# Substitutions in a nanobody against a CHAP domain-containing protein

The target was a CHAP domain-containing protein from Bacillota.

Target sequence: MSTPIKKQQPNYHTKNNCTWYVHNKRNQTKRYLPSSFTDAKNWLNEAKRAGFATGKKPIAGSILQTSKGGGGYGHVAFVEKVNKNGSIKISEYNYNVRLGYGTRTLTKKQAAQYNYIY

Starting nanobody, numbered sequentially along the chain: QVQLQESGGGLVQAGGSLRLSCAASGRTSSLDAMGWFRKAPGKEREFVAAILLFIDDTHYADSVKGRFAFSRDNAKNTVYLQMNSLKPEDTAVYYCVAGDIAETPFRREEHYDYWGQGTQVTVSS

Predicted starting complex, target first:
Amino acid sequence: MSTPIKKQQPNYHTKNNCTWYVHNKRNQTKRYLPSSFTDAKNWLNEAKRAGFATGKKPIAGSILQTSKGGGGYGHVAFVEKVNKNGSIKISEYNYNVRLGYGTRTLTKKQAAQYNYIY
Amino acid sequence: QVQLQESGGGLVQAGGSLRLSCAASGRTSSLDAMGWFRKAPGKEREFVAAILLFIDDTHYADSVKGRFAFSRDNAKNTVYLQMNSLKPEDTAVYYCVAGDIAETPFRREEHYDYWGQGTQVTVSS
Repeated sequence: MSTPIKKQQPNYHTKNNCTWYVHNKRNQTKRYLPSSFTDAKNWLNEAKRAGFATGKKPIAGSILQTSKGGGGYGHVAFVEKVNKNGSIKISEYNYNVRLGYGTRTLTKKQAAQYNYIY
Repeated sequence: QVQLQESGGGLVQAGGSLRLSCAASGRTSSLDAMGWFRKAPGKEREFVAAILLFIDDTHYADSVKGRFAFSRDNAKNTVYLQMNSLKPEDTAVYYCVAGDIAETPFRREEHYDYWGQGTQVTVSS
């Protein structure tokens, strides 16, 4: 997995938003992100411009990203695990629990509907 | 692998306090969650508390909110459960638990990969 950012960057996202969580989780797993990323809906293009590989295949440690939903801000989540049958477990903030932590299991078909930042 | 060792259990009178400790060893850098379950005689094992280790997000069962407090040492490999205002119904074997993923809902036993051997807490009336 490509990692164009070589050291931890400050997290300026609003606490408990999906972007705040994913920035922190990427720091925890040493897969750093630029502090300059904006709303979740923009992350795919911002990641491409910053030199991250992107695609449609989920990989553990990657970011699930969509420009849809989130009240017009999009959504991002962290891919915790990819199961043998292609289903995935993701962790996120501010999806089913307002400003709070949750996990979901997505089927292979559901996972294929999203973008992934590596 | 991760090993969990509980301590701090014992006998206490109702209204008293105890502090449980859980030390994690082994490949602890993989852990995202630690927590506590308890098993009382004649009851099923139940969730008590959990913490997300990297962001210090703590969750409690309703039956212990306001009385129990979860905390950590500077090592991040040791967690504590401060139990105040203890009641006879808190009598149980308390198990430290940990998971590689902080999977929700936290009350489900299958969401934790590692389990301690348990420490007895007995609250006399």

All structures and outcomes here were computed, so every statement about binding is a prediction from a modeled interface.

## Ile101Glu and Thr104Ala

In the nanobody's CDR3, Ile101 lay against target Glu80, while Thr104 touched target Tyr101 and Gly102 and hydrogen-bonded to Thr103. The mutant scored far below the parent and had no reliable placement. Glutamate may have repelled Glu80, and alanine lacked threonine's hydroxyl.

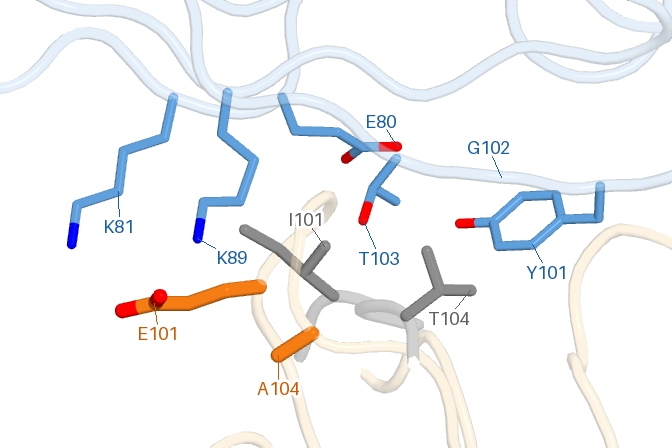
Ile101Glu and Thr104Ala overlaid on the parent's pose near target Glu80 and Thr103, with old side chains gray, new ones orange and target residues blue. Dashes in these pictures mark polar contacts in a single prediction; the text follows the consensus of the predictions, so the two can differ.

## Asp32Asn, Ile101Phe, Glu103Leu and Phe106Tyr

Asp32 in CDR1 and Glu103 in CDR3 formed salt bridges with target Lys25 and Lys89, respectively. Ile101 met target Glu80, and Phe106 met target Tyr101. By the model, this mutant was much less likely to bind. Its position was uncertain, plausibly because neutral side chains could not sustain those bridges.

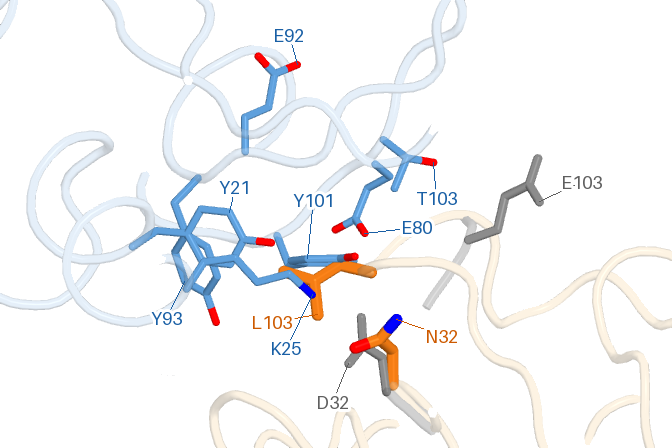
Asp32Asn and Glu103Leu overlaid on the parent's pose near target Lys25, Glu80 and Thr103.

## Asp32Arg and Leu52Val

Asp32 paired with target Lys25 but also sat near the like-charged Glu80; Leu52 in CDR2 rested on target Tyr101. The score fell far below the parent's, and no dependable complex emerged. Arginine might have suited Glu80 but would repel Lys25, while the shorter valine may have fallen short of the tyrosine.

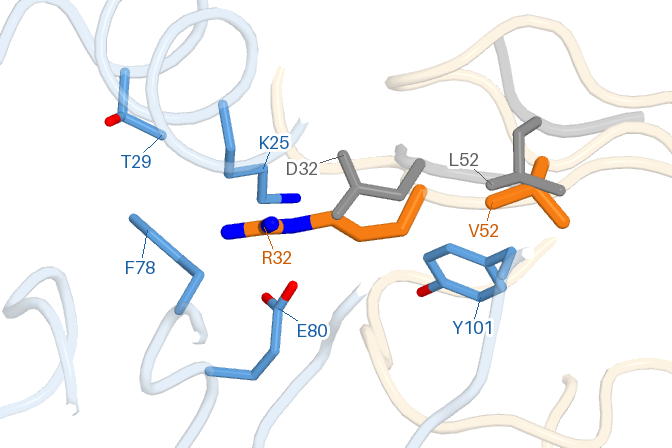
Asp32Arg and Leu52Val overlaid on the parent's pose near target Lys25, Glu80 and Tyr101.

## Leu52Phe and Ile55Tyr

These CDR2 residues leaned on target tyrosines, Leu52 on Tyr101 and Ile55 on Tyr93. Their aromatic replacements scored far below the parent. The binding geometry was unresolved, though either ring could have crowded the space.

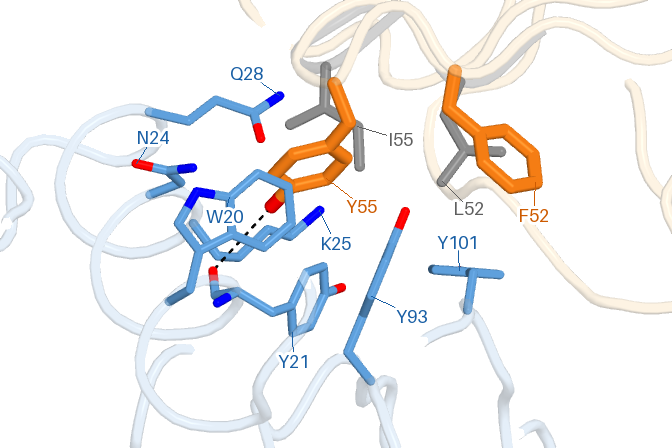
Leu52Phe and Ile55Tyr near target Trp20, Tyr93 and Tyr101.

## Gly99Pro and Ala102Pro

In CDR3, Gly99 had no lasting target contact, whereas Ala102 touched target Tyr101 and hydrogen-bonded to it through the backbone. This mutant scored above the parent and replaced it.

Pro102 kept both interactions, and Pro99 still made no consistent contact. Ile101 now reached target Lys89, and Glu103 hydrogen-bonded to target Thr103, while Thr104 lost its Gly102 contact and its backbone-mediated bonds with Thr103. Proline restricts backbone motion, so one or both substitutions may have steadied a favorable loop shape.

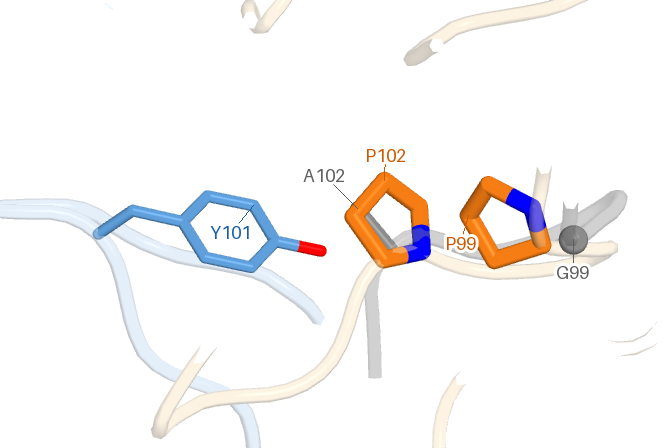
Gly99Pro and Ala102Pro, shown with target Tyr101.

## Phe54Tyr and Asp57Val

Phe54 in CDR2 nestled against the target's helical residues Tyr21, Asn24, Lys25 and Gln28, and Asp57 hydrogen-bonded to target Tyr93. The model judged the mutant far less likely to bind than the proline-bearing parent and could not place it securely. Valine's side chain cannot hydrogen-bond, and tyrosine's added hydroxyl may have fitted poorly.

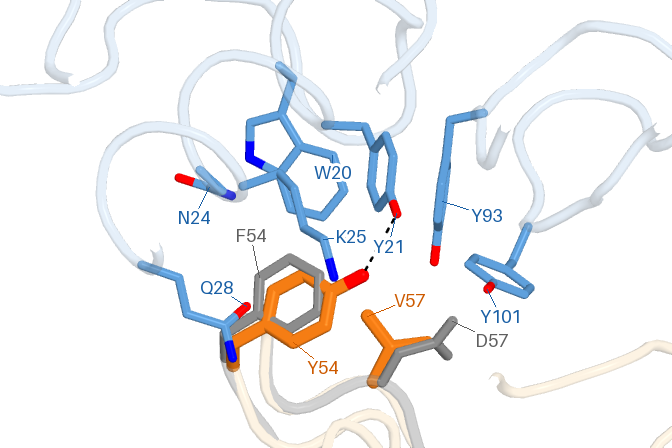
Phe54Tyr and Asp57Val near target Tyr21, Lys25 and Tyr93.

## Asp57Leu and Glu103Asn

Asp57 bonded to target Tyr93, while Glu103 engaged target Lys89 and Thr103. Replacing both acids left the score far below the parent's. With no trustworthy structure, losing the Tyr93 hydrogen bond or the Lys89 salt bridge was only a plausible explanation.

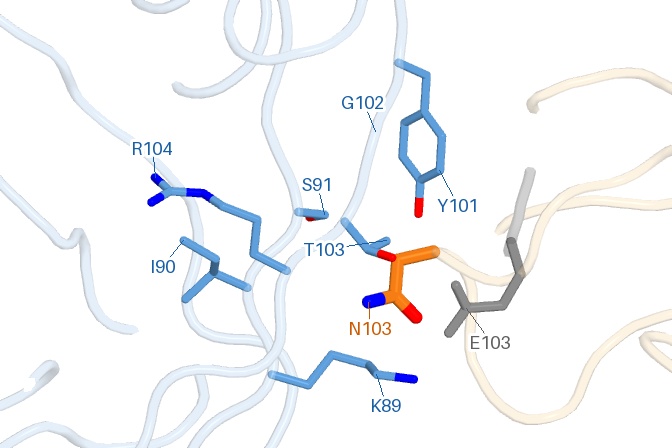
Glu103Asn overlaid on the parent's pose near target Lys89 and Thr103.

## Ser30Thr and Asp57Asn

Ser30 in CDR1 made no regular target contact, and Asp57 hydrogen-bonded to target Tyr93. The mutant scored far below the parent. Yet Asn57 kept that bond and Thr30 still had no stable partner, so the contacts did not explain the drop. Charge at position 57 may have mattered, but it was not tested alone.

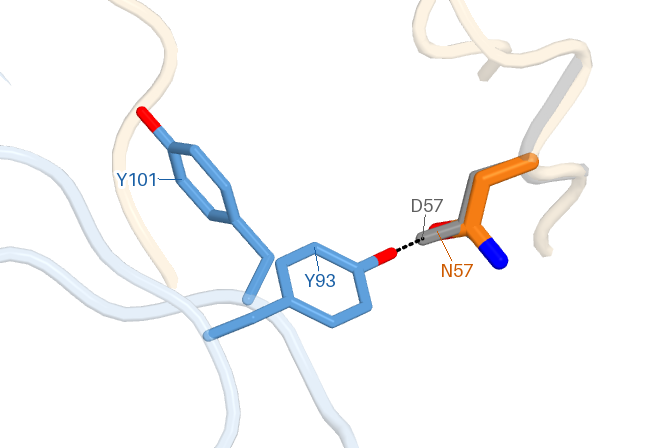
Asp57Asn near target Tyr93 and Tyr101.

## Ile101Pro and Thr104Met

Ile101 rested against target Glu80 and Lys89, whereas Thr104 now only grazed target Tyr101. Binding was much less likely than for the parent, by the model, and the complex was poorly defined. Proline may have bent CDR3 unfavorably here, or methionine may have been too long.

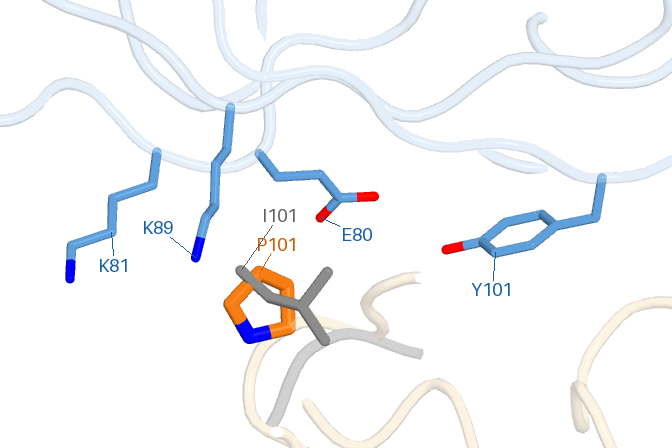
Ile101Pro near target Glu80 and Lys89.

## Asp32Glu and Phe54Arg

Both original residues met target Lys25, Asp32 through a salt bridge and Phe54 as part of its helical patch. This pair scored far below the parent and gave no credible arrangement. Glutamate kept the charge but lengthened the reach, while arginine put a possibly repulsive positive charge near Lys25.

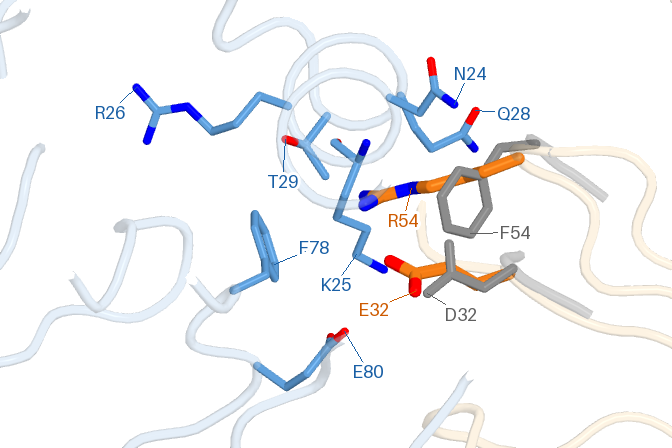
Asp32Glu and Phe54Arg overlaid on the parent's pose near target Lys25, Gln28 and Glu80.

## Phe54Leu and Ile101Val

Phe54 covered the target's helical patch, and Ile101 touched target Glu80 and Lys89. Although both positions stayed hydrophobic, the mutant was far less likely to bind, by the model. Its orientation was unsettled; the smaller side chains may have left gaps.

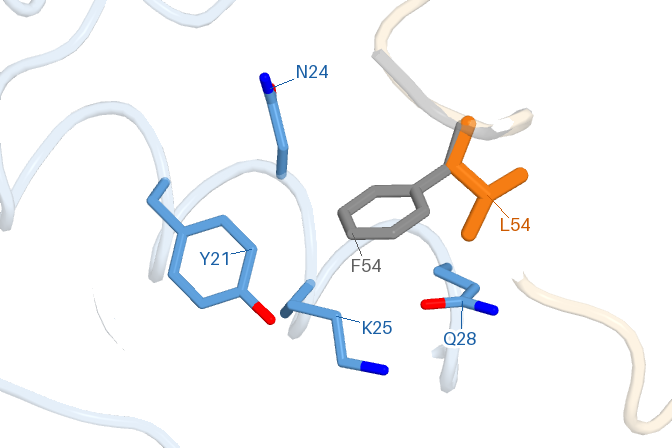
Phe54Leu near target Tyr21, Asn24, Lys25 and Gln28.

## Ser29Trp, Ile55Gln, Pro102Leu and Phe106His

Ser29 in CDR1 brushed target Gln28, and Ile55 contacted target Trp20, Asn24 and Tyr93. Pro102 and Phe106 both lay on target Tyr101. The combination scored far below the parent, without a convincing placement. More polar residues at 55 and 106 may have suited the aromatic surfaces poorly, although the added bulk at 29 or lost proline could also have contributed.

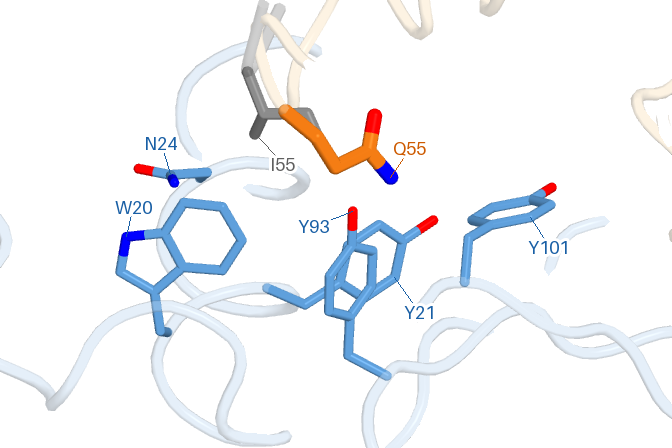
Ile55Gln overlaid on the parent's pose near target Trp20, Asn24 and Tyr93.

## Ser29Ala, Leu52Ile, Ile55Leu and Phe106Trp

Ser29 skimmed target Gln28, Leu52 and Phe106 touched target Tyr101, and Ile55 met target Trp20, Asn24 and Tyr93. By the model, this mutant was more likely to bind, and it became the parent.

Leu55 kept its predecessor's contacts and added target Tyr21. Ile52 and Trp106 stayed on target Tyr101, while Ala29 had no persistent contact. Reshaped hydrophobic side chains probably fitted the aromatic surfaces more closely, though no single substitution could be credited.

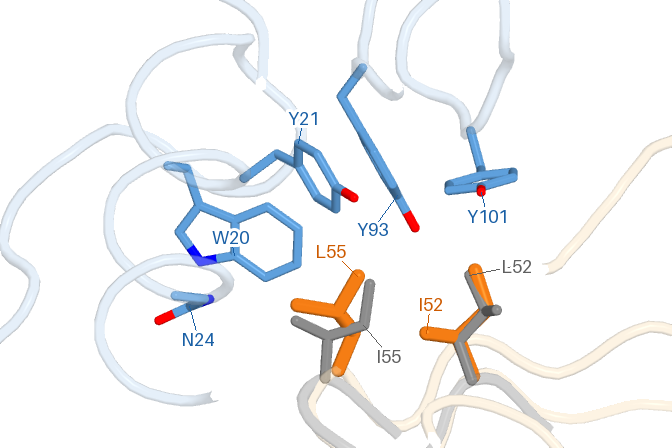
Leu52Ile and Ile55Leu near target Trp20, Tyr21, Tyr93 and Tyr101.

## Phe54Ile and Ile101Arg

Phe54 still occupied the helical patch, and Ile101 still adjoined target Glu80 and Lys89. The mutant scored far below the new parent and could not be positioned reliably. Isoleucine lacked the flat ring, and any attraction between arginine and Glu80 may have been offset by Lys89.

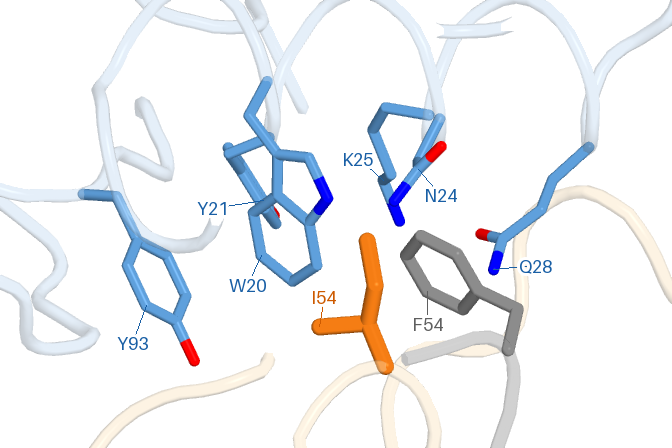
Phe54Ile near target Tyr21, Asn24, Lys25 and Gln28.

## Leu55Phe and Pro102Leu

Leu55 sat among target Trp20, Tyr21, Asn24 and Tyr93, while Pro102 touched and backbone-bonded to target Tyr101. The model rated this mutant much less likely to bind, leaving its contacts uncertain. Phenylalanine may have crowded position 55, as tyrosine might have earlier, and leucine gave up proline's compact rigidity.

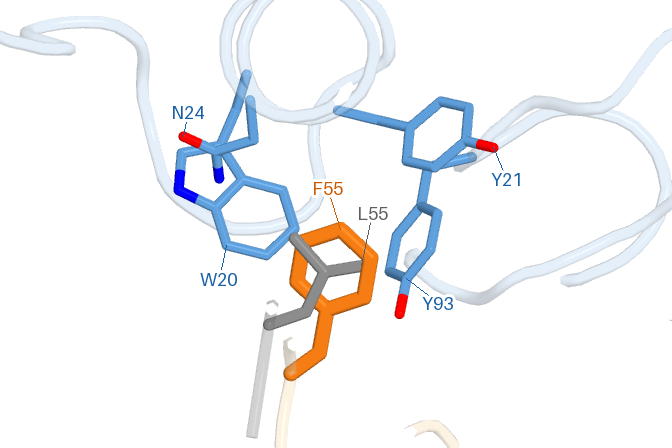
Leu55Phe near target Trp20, Tyr21, Asn24 and Tyr93.

## What this target wants from a binder

The best design carried Ser29Ala, Leu52Ile, Ile55Leu, Gly99Pro, Ala102Pro and Phe106Trp. It scored far above the starting nanobody, with a confidently predicted interface.

Final sequence: QVQLQESGGGLVQAGGSLRLSCAASGRTASLDAMGWFRKAPGKEREFVAAIILFLDDTHYADSVKGRFAFSRDNAKNTVYLQMNSLKPEDTAVYYCVAPDIPETPWRREEHYDYWGQGTQVTVSS

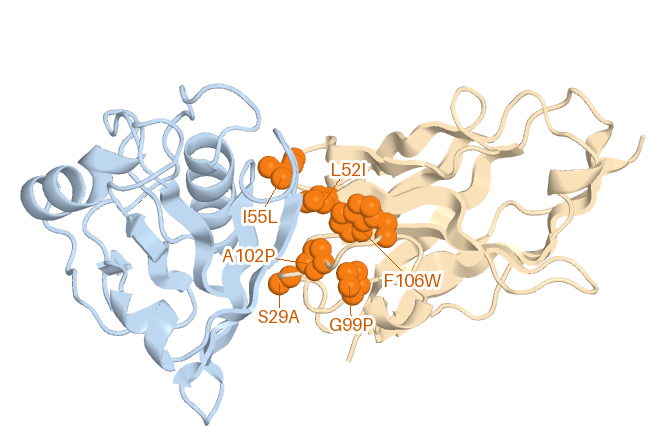
The final complex, with the target pale blue, the nanobody pale orange and side chains differing from the start as orange spheres.

On the target's helical face, the predictions favored binder Phe54 against Tyr21, Asn24, Lys25 and Gln28, beside aliphatic Leu55 reaching Trp20 and Tyr93. Around the target's strand residue Tyr101, they favored branched Ile52, aromatic Trp106 and compact Pro102 with its backbone hydrogen bond. Pro99 possibly supported the loop, and binder Ile101 supplied a nonpolar side chain against target Glu80 and Lys89.

The predictions also favored keeping the binder's interface acids: Asp32 for target Lys25 and, in the final model, Gln28; Asp57 for target Tyr93; and Glu103 for target Lys89 and Thr103.

They argued against neutralizing those acids, replacing Phe54 or Ile101, putting aromatic rings at 52 or 55, or using leucine at 102. Because every mutant combined substitutions, these preferences for individual positions remained inferences.